Scientist: The binder covers a patch of a BrnT family toxin made up of its N-terminal strand and a nearby helix, where acidic and hydrophobic side chains sit together. The binder is a nanobody, and both chains are numbered sequentially, without an antibody scheme.

Target: MQFEWDPSKALINMEKHGIDFEDAIYVFAAPTLEFPDTRKDYGETRIIALGILDGRVLVVVYTDRADVRRIISARKANDHEQRTYHAALARRSPPDC

Starting nanobody: QVQLVESGGGVVQPGRSLRLSCAASGFTISKYDMGWYRQAPGKQRELVARIFIFPGWTNYADSVKGRFTISRDNSKNTMYLQMNSLKPEDTAVYYCAAKRRFSITGEYQYWGQGTQVTVSS

Modelled complex:
């Protein structure tokens, strides 16, 4: 999978949220809980992903363009989002190990 | 003792290809995020391509997408950059770099000395 992002947006995201996009993509190496981002018409399909990274639940917004995943933003999940993520994983089968 | 050594730079005509190599010692490249950066005279160093620990995960600068391909050969502990359809604006010193995952600063910790690529007619 190829990843991309706007370097200026990545710097703003790091300043605002303390999360580097090159680290944030690693949430996709584990199960994610995903929703379409319907907050406005972006002219593209954006997805909100809840995923875990180093024991922290993150919120990563992305859009797919062919074989490339474009990262738009990444932040720490709030308490509600963390509970939503963990509840969804509890309903799934345990990891295959 | 970590060392990164670039090779394969040179002078080529526009439209030609070069392959850069980055030989690593003192660590196992398969456990690091790695990348190629370049710096042209009078400009800031910029990203060219990244290759991540997870197999097949890559990131390219827009200016090189479709022309450059980053890869690694874990058996040789070496990273590569295949540069096709070279343009004069690709002229720069090219550096390889390695980063532990989840670095506090987000910066690459290990850098090579660089190899010159010059694209001119």
């Amino acid at each position: 999978m190829q990843f991309e992002w706007d370097p200026s947006k990545a710097l703003i995201n790091m300043e605002k949220h303390g999360i580097d996009f090159e680290d944030a993509i690693y949430v996709f190496a584990a199960p994610t809980l995903e929703f379409p981002d319907t907050r406005k018409d972006y002219g593209e399909t954006r997805i909100i992903a809840l995923g875990i990274l180093d024991g922290r639940v993150l919120v990563v917004v992305y859009t797919d363009r062919a074989d490339v995943r474009r990262i738009i933003s990444a932040r720490k999940a709030n308490d509600h989002e963390q509970r939503t993520y963990h509840a969804a994983l509890a309903r799934r089968s345990p990891p295959d190990c | 003792q970590v060392q990164l050594v670039e090779s394969g730079g040179g002078v080529v005509q526009p439209g030609r290809s070069l392959r850069l190599s980055c030989a690593a010692s003192g660590f196992t490249i398969s456990k690091y995020d790695m990348g190629w950066y370049r710096q042209a005279p009078g400009k800031q160093r910029e990203l060219v391509a990244r290759i991540f620990i997870f197999p097949g995960w890559t990131n390219y600068a827009d200016s090189v997408k479709g022309r450059f391909t980053i890869s690694r050969d874990n058996s040789k502990n070496t990273m590569y950059l295949q540069m096709n359809s070279l343009k004069p604006e690709d002229t720069a010193v090219y550096y390889c770099a390695a980063k532990r995952r989840f670095s506090i600063t987000g910066e690459y910790q290990y850098w090579g000395q660089g190899t010159q690529v010059t694209v001119s007619s």

How do they meet?

Colleague: The binder's CDR2 pairs with the backbone of target Met1 and Phe3 and covers the helix around Tyr26. CDR3 reaches the target's acidic cluster of Asp20, Glu22 and Asp23. All structures and binding changes here are computed predictions, unconfirmed by measurement.

Scientist: Is the binder weaker or stronger with p.Lys99Arg and p.Thr105Gly?

Colleague: Much stronger, by prediction, so this variant becomes the reference, our best design so far. In CDR3, Arg99 keeps lysine's salt bridges to the acidic cluster and also packs against target Glu22. Gly105 grazes target Met14, where threonine had no steady contact, and binder Tyr108 gains a hydrogen bond to Glu22. Arginine's broad, flat charged group may suit the cluster better, but the mutations' effects cannot be separated.

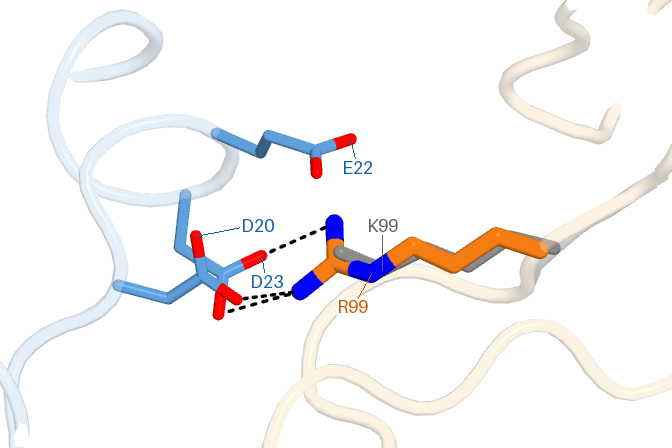
Binder p.Lys99Arg beside target Asp20, Glu22 and Asp23, with the old side chain gray, the new one orange and target residues blue. Each close-up shows one of several predicted models, with close polar atoms joined by dashes; the discussion ignores those that don't recur across predictions.

Scientist: From that reference, does binding rise after p.Arg50Val and p.Gly105Ser?

Colleague: No, it is predicted to fall sharply. Arg50 in CDR2 lies against target Glu22 and forms a salt bridge that a short, neutral valine cannot make. Serine also restricts CDR3 more than glycine does. The variant has no reliable placement on the target, so both explanations are inferences.

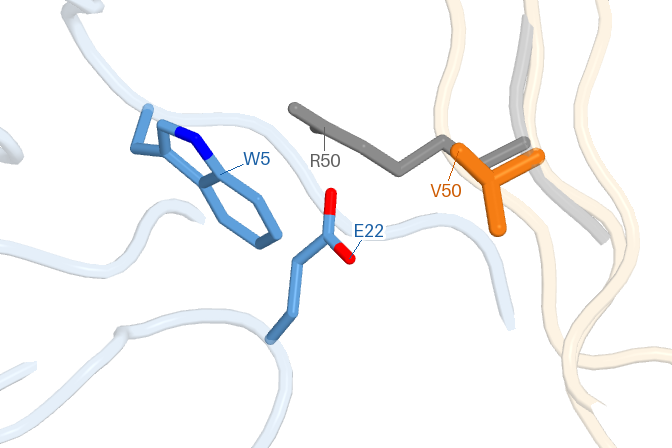
Binder p.Arg50Val with target Trp5 and Glu22.

Scientist: Are p.Thr58Ser and p.Tyr108Leu likely to strengthen binding?

Colleague: No, they are expected to weaken it greatly. In the reference, Thr58 of CDR2 pairs with the backbone of target Met1 and Phe3, while Tyr108 of CDR3 hydrogen-bonds to target Glu22. Leucine lacks tyrosine's hydroxyl, and serine favors a strand less than threonine. Either could matter, though the new contacts are uncertain.

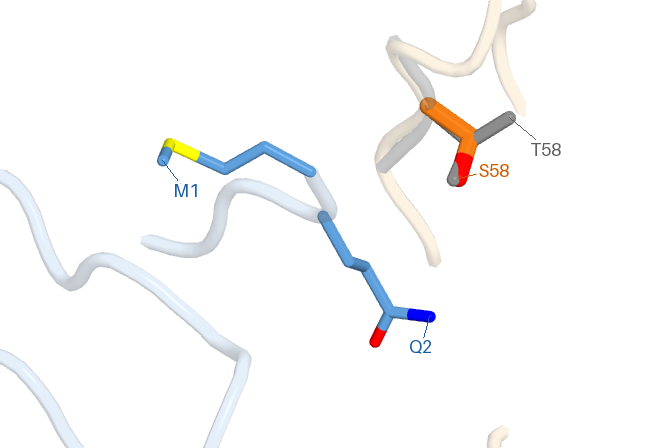
Binder p.Thr58Ser with target Met1 and Gln2.

Scientist: How would you characterise p.Arg50Lys alone?

Colleague: Impaired binding, as modelled. Lysine keeps the packing and salt bridge with target Glu22, but that glutamate loses its packing with binder Arg99 and its hydrogen bond with binder Tyr108. Arginine's shape seems to organize these neighbors in a way that charge alone does not.

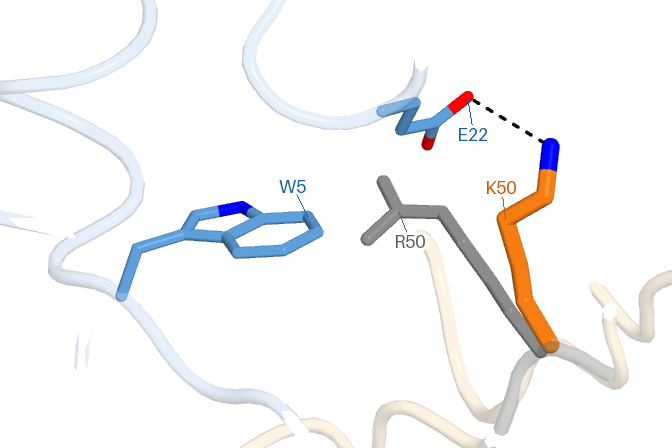
Binder p.Arg50Lys with target Trp5 and Glu22.

Scientist: If the reference acquires p.Arg101Asn and p.Gly106Leu, which way does binding move?

Colleague: Far downward, the prediction says. In CDR3, Arg101 rests on target Tyr26 and Gly106 just brushes target Asp20. Asparagine gives up reach and positive charge, while leucine may crowd an acidic spot with hydrophobic bulk. No dependable complex emerges to test either idea.

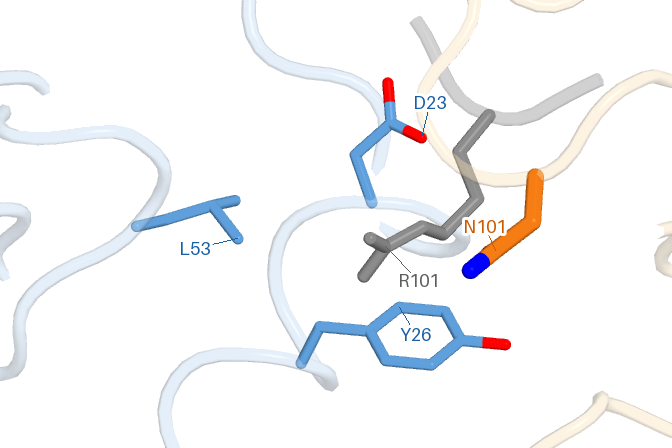
Binder p.Arg101Asn, laid onto the reference pose, with target Asp23, Tyr26 and Leu53.

Scientist: Weaker or stronger with p.Phe52Tyr and p.Trp57Phe?

Colleague: Much weaker, as computed. Both sit in CDR2, over the target helix. Tyr52 keeps target Ile25 and Tyr26 but loses Glu22, and the smaller Phe57 no longer reaches Tyr26. Binder Asn59 also loses its hydrogen bond to target Phe3, and binder Arg99 its packing on Glu22. The fit apparently depends on exactly which aromatic rings are present.

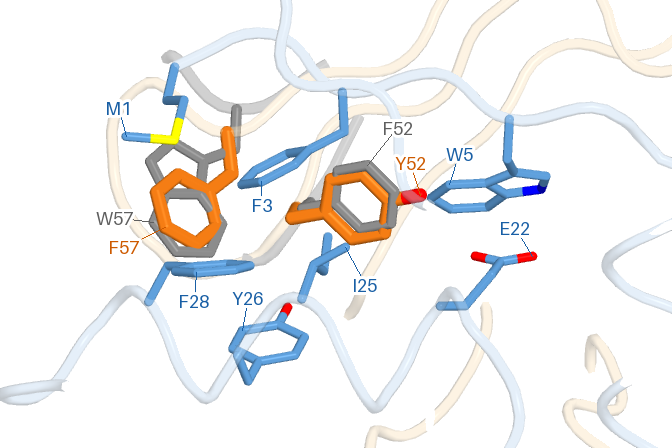
Binder p.Trp57Phe and p.Phe52Tyr with target Met1, Phe3, Trp5, Glu22, Ile25, Tyr26 and Phe28.

Scientist: Does binding rise after p.Arg99His?

Colleague: No, predicted binding falls steeply. Histidine is shorter than arginine and mostly uncharged at neutral pH, so it probably cannot maintain the salt bridges across the target's acidic cluster. Its own contacts remain unresolved.

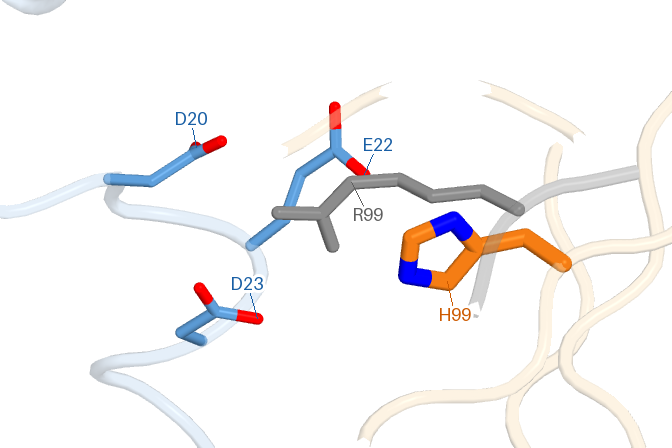
Binder p.Arg99His with target Asp20, Glu22 and Asp23.

Scientist: Is p.Asn59Asp likely to strengthen binding?

Colleague: No, a large loss is predicted. Asn59 in CDR2 hydrogen-bonds to the backbone of target Phe3 and leans on Trp5. Aspartate has a similar shape, but cannot donate a side-chain hydrogen bond and brings negative charge near target Glu4. Repulsion is plausible, although the variant cannot be placed with confidence.

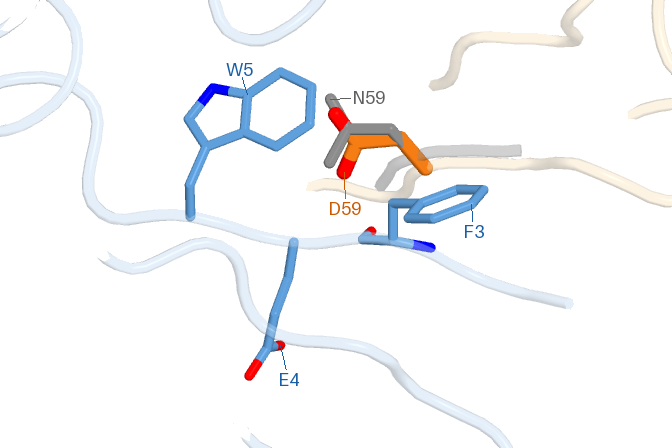
Binder p.Asn59Asp with target Phe3, Glu4 and Trp5.

Scientist: Characterise p.Asn59Asp combined with p.Phe102Arg.

Colleague: Severely impaired binding is predicted, with no trustworthy structure. In the reference, Phe102 of CDR3 packs against target Asp23, Leu53 and Asp54, and its backbone hydrogen-bonds to Asp23. Arginine there does not rescue the aspartate mutation, which is damaging alone, so its own effect stays unknown.

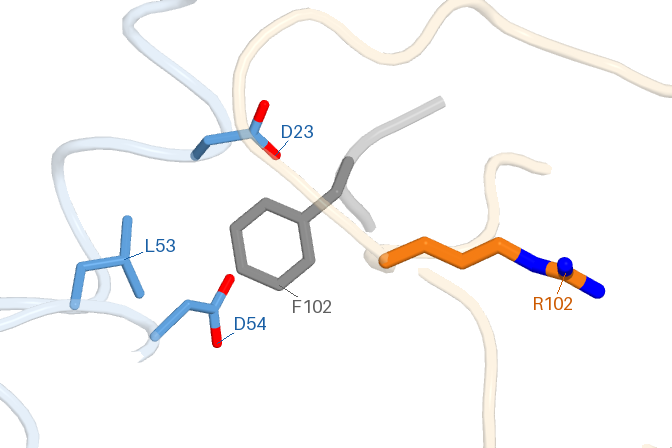
Binder p.Phe102Arg with target Asp23, Leu53 and Asp54.

Scientist: Suppose the reference takes p.Arg50Lys and p.Gly56Ala. Where does binding go?

Colleague: Far downward, in the model. Ala56 in CDR2 keeps glycine's backbone bond to target Met1, and Lys50 still pairs with target Glu22. Binder Phe54 gains contact with target Tyr26, but binder Arg99 and Tyr108 lose the same Glu22 contacts as with lysine alone, and binder Phe102 loses its bond to target Asp23. Alanine may add strain where glycine bends easily.

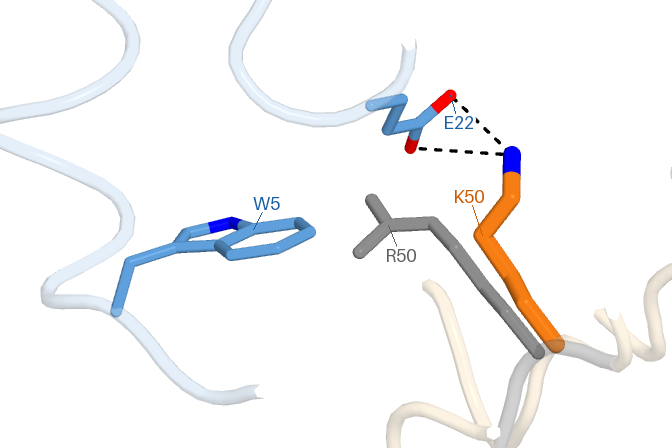
Binder p.Arg50Lys beside target Trp5 and Glu22.

Scientist: Weaker or stronger with p.Asp33Tyr and p.Thr58Ile?

Colleague: Predicted to be far weaker. Asp33 in CDR1 touches and hydrogen-bonds to target Tyr26, and a bulky tyrosine might not fit there. Isoleucine could also disturb the strand pairing at binder position 58. Without a convincing bound structure, neither can be singled out.

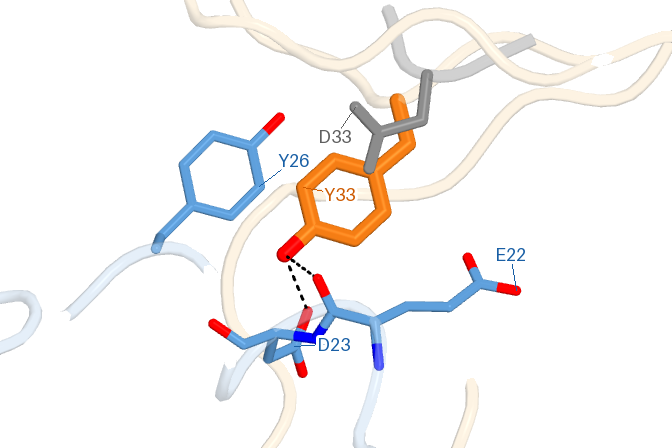
Binder p.Asp33Tyr with target Glu22, Asp23 and Tyr26.

Scientist: Does binding rise after p.Gly106Asp and p.Tyr108Leu?

Colleague: No, computed binding drops a long way. The new geometry is unclear, but aspartate would put negative charge where glycine skims target Asp20, and leucine cannot replace tyrosine's hydrogen bond to target Glu22. Both look ill suited to an acidic surface.

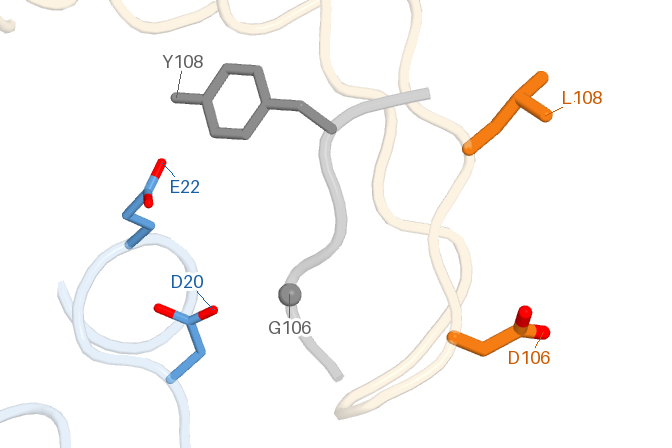
Binder p.Tyr108Leu and p.Gly106Asp, laid onto the reference pose, with target Asp20 and Glu22.

Scientist: Is pairing p.Arg50Lys with p.Thr58Ser likely to strengthen binding?

Colleague: No, it is expected to weaken it greatly. Lys50 keeps the salt bridge to target Glu22 without the packing, and Ser58 keeps the backbone bond to target Met1 but not Phe3. Binder Ile53 gains packing on target Tyr26, yet binder Trp57, Asn59 and Tyr60 lose theirs on target Met1, Trp5 and Gln2, respectively. This suggests that even conservative mutations can loosen the paired strands.

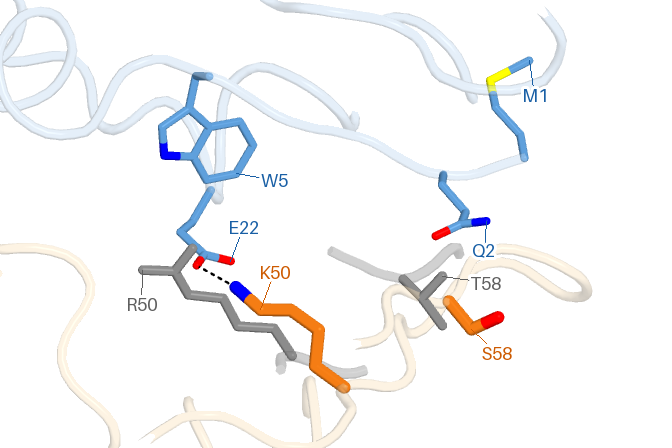
Binder p.Thr58Ser and p.Arg50Lys with target Met1, Gln2, Trp5 and Glu22.

Scientist: What is the outcome of p.Arg99Gln with p.Phe102Gln?

Colleague: Heavily impaired binding, by prediction. Glutamine can hydrogen-bond, but offers neither arginine's charge for the acidic cluster nor phenylalanine's ring for target Leu53. That reasoning rests on the reference, since this variant's position is uncertain.

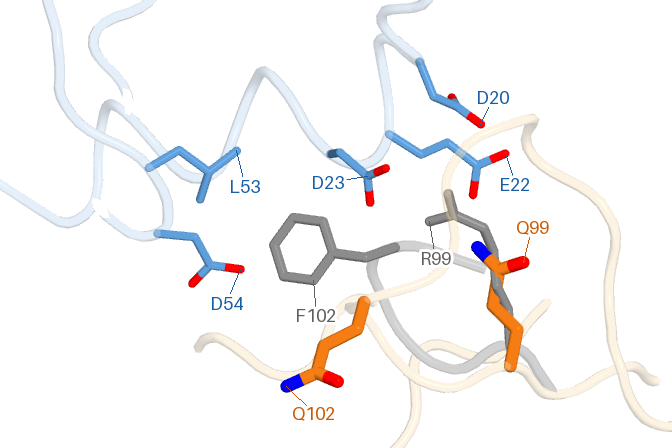
Binder p.Phe102Gln and p.Arg99Gln, laid onto the reference pose, with target Asp20, Glu22, Asp23, Leu53 and Asp54.

Scientist: If the reference acquires p.Phe54Pro, which way does binding move?

Colleague: Far upward, as predicted, and this variant becomes the reference. Phe54 in CDR2 contacts target Ala29, whereas proline settles against target Tyr26. Proline rings pack well on aromatic faces, and the restricted backbone may also hold the loop in its binding shape.

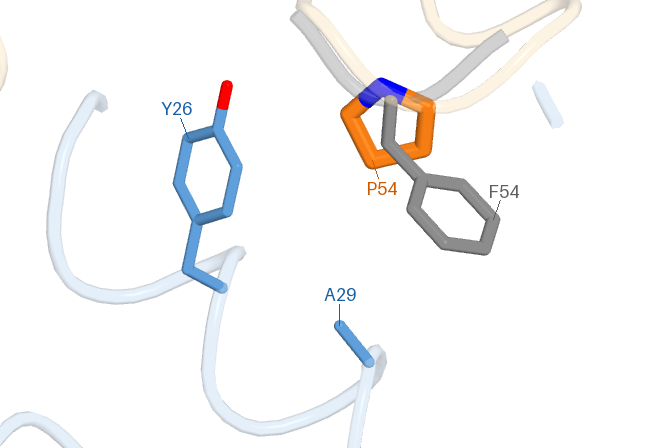
Binder p.Phe54Pro with target Tyr26 and Ala29.

Scientist: Is that reference weaker or stronger with p.Trp57Phe?

Colleague: Much weaker, as modelled. Phenylalanine still meets target Met1, Phe3, Ile25, Phe28 and Ala29, but again misses Tyr26, and binder Tyr108 loses its bond to target Glu22. New packing by binder Ile53 on Tyr26 and binder Pro54 on Ala29 does not compensate. Tryptophan's larger ring system seems necessary to span this patch.

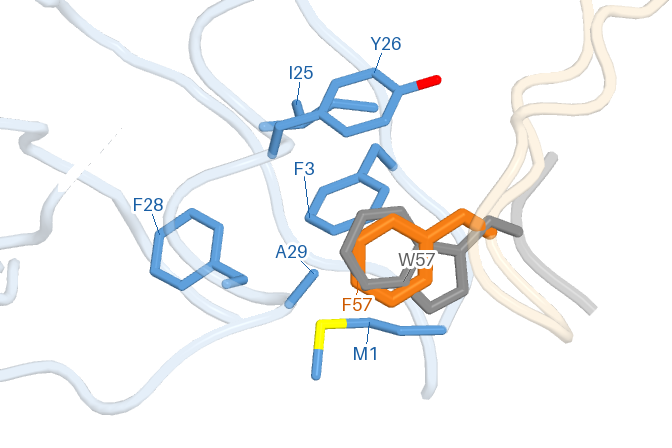
Binder p.Trp57Phe with target Met1, Phe3, Ile25, Tyr26, Phe28 and Ala29.

Scientist: Does binding rise after p.Asn59Leu and p.Arg99Gly?

Colleague: No, a steep fall is predicted, and no clear binding arrangement appears. Leucine cannot make asparagine's hydrogen bond to target Phe3. Glycine removes the side chain that, in this reference, bridges target Asp20 and Asp23 and lies against Glu22. That loss may suffice, though it is not isolated here.

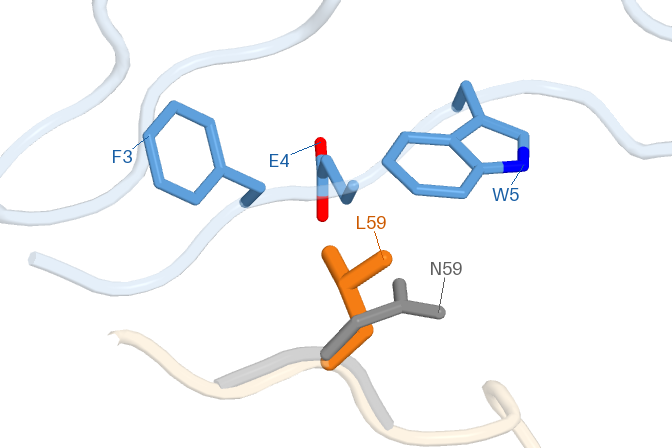
Binder p.Asn59Leu, laid onto the reference pose, with target Phe3, Glu4 and Trp5.

Scientist: Are p.Asn59Tyr and p.Ser103Arg likely to strengthen binding?

Colleague: Yes, a gain is predicted, and both are carried forward. Tyr59 gives up the hydrogen bond to target Phe3 but packs against Glu4 as well as Trp5, so that bond appears dispensable. Arg103 in CDR3 only grazes target Asp54, where serine had no stable partner.

Binder Arg99 regains its salt bridge to target Glu22, and binder Arg101 leaves target Tyr26 to pack and form a salt bridge with Asp23. Binder Arg50 loses its packing on Glu22, and binder Phe102 its backbone bond to Asp23. Aromatic packing or better charge pairing could explain the gain, and neither mutation can take sole credit.

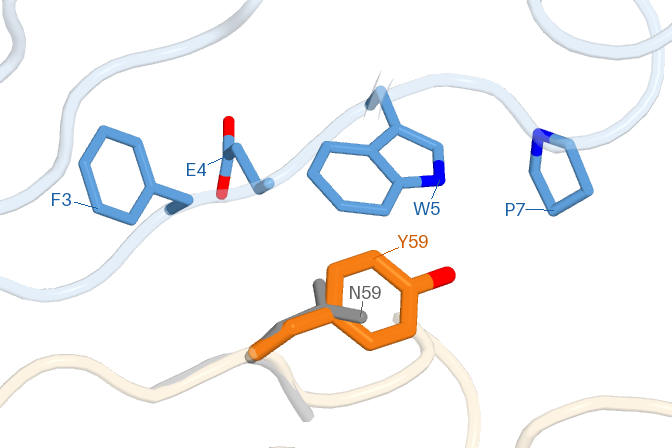
Binder p.Asn59Tyr with target Phe3, Glu4, Trp5 and Pro7.

Scientist: Which design ranks highest overall?

Colleague: The one carrying p.Phe54Pro, p.Asn59Tyr, p.Lys99Arg, p.Ser103Arg and p.Thr105Gly. It is predicted to bind far better than the start, with a confidently modelled interface.

Final nanobody: QVQLVESGGGVVQPGRSLRLSCAASGFTISKYDMGWYRQAPGKQRELVARIFIPPGWTYYADSVKGRFTISRDNSKNTMYLQMNSLKPEDTAVYYCAARRRFRIGGEYQYWGQGTQVTVSS

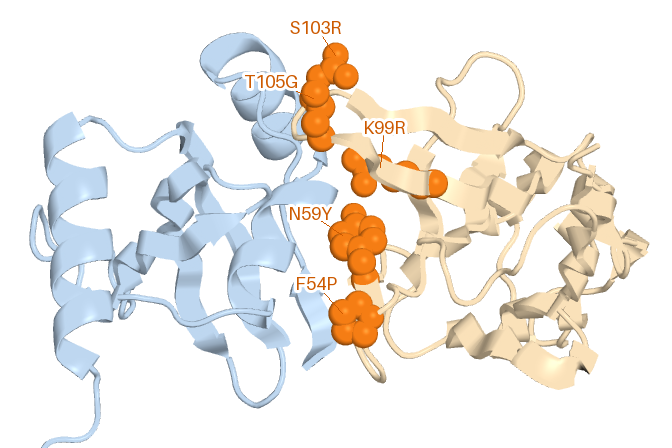
The final complex, with the target pale blue, the binder pale orange and side chains that differ from the start as orange spheres.

Scientist: So what does this target want from a binder?

Colleague: At the acidic cluster, the predictions favor arginine at binder positions 50 and 99, with Arg101 adding salt bridges to target Asp23 and Asp54. Around target Tyr26, they favor a large Trp57 and a compact Pro54, alongside binder Phe52 and the hydrogen-bonding Asp33. Along the target's first strand, they favor backbone pairing through binder Gly56 and Thr58, with Tyr59 packing beside it. Support for Tyr59, Arg103 and Gly105 comes only from paired mutations.

The predictions argue against negative charge at binder position 59, a short or neutral side chain at 99, and seemingly mild swaps such as lysine at 50 or phenylalanine at 57.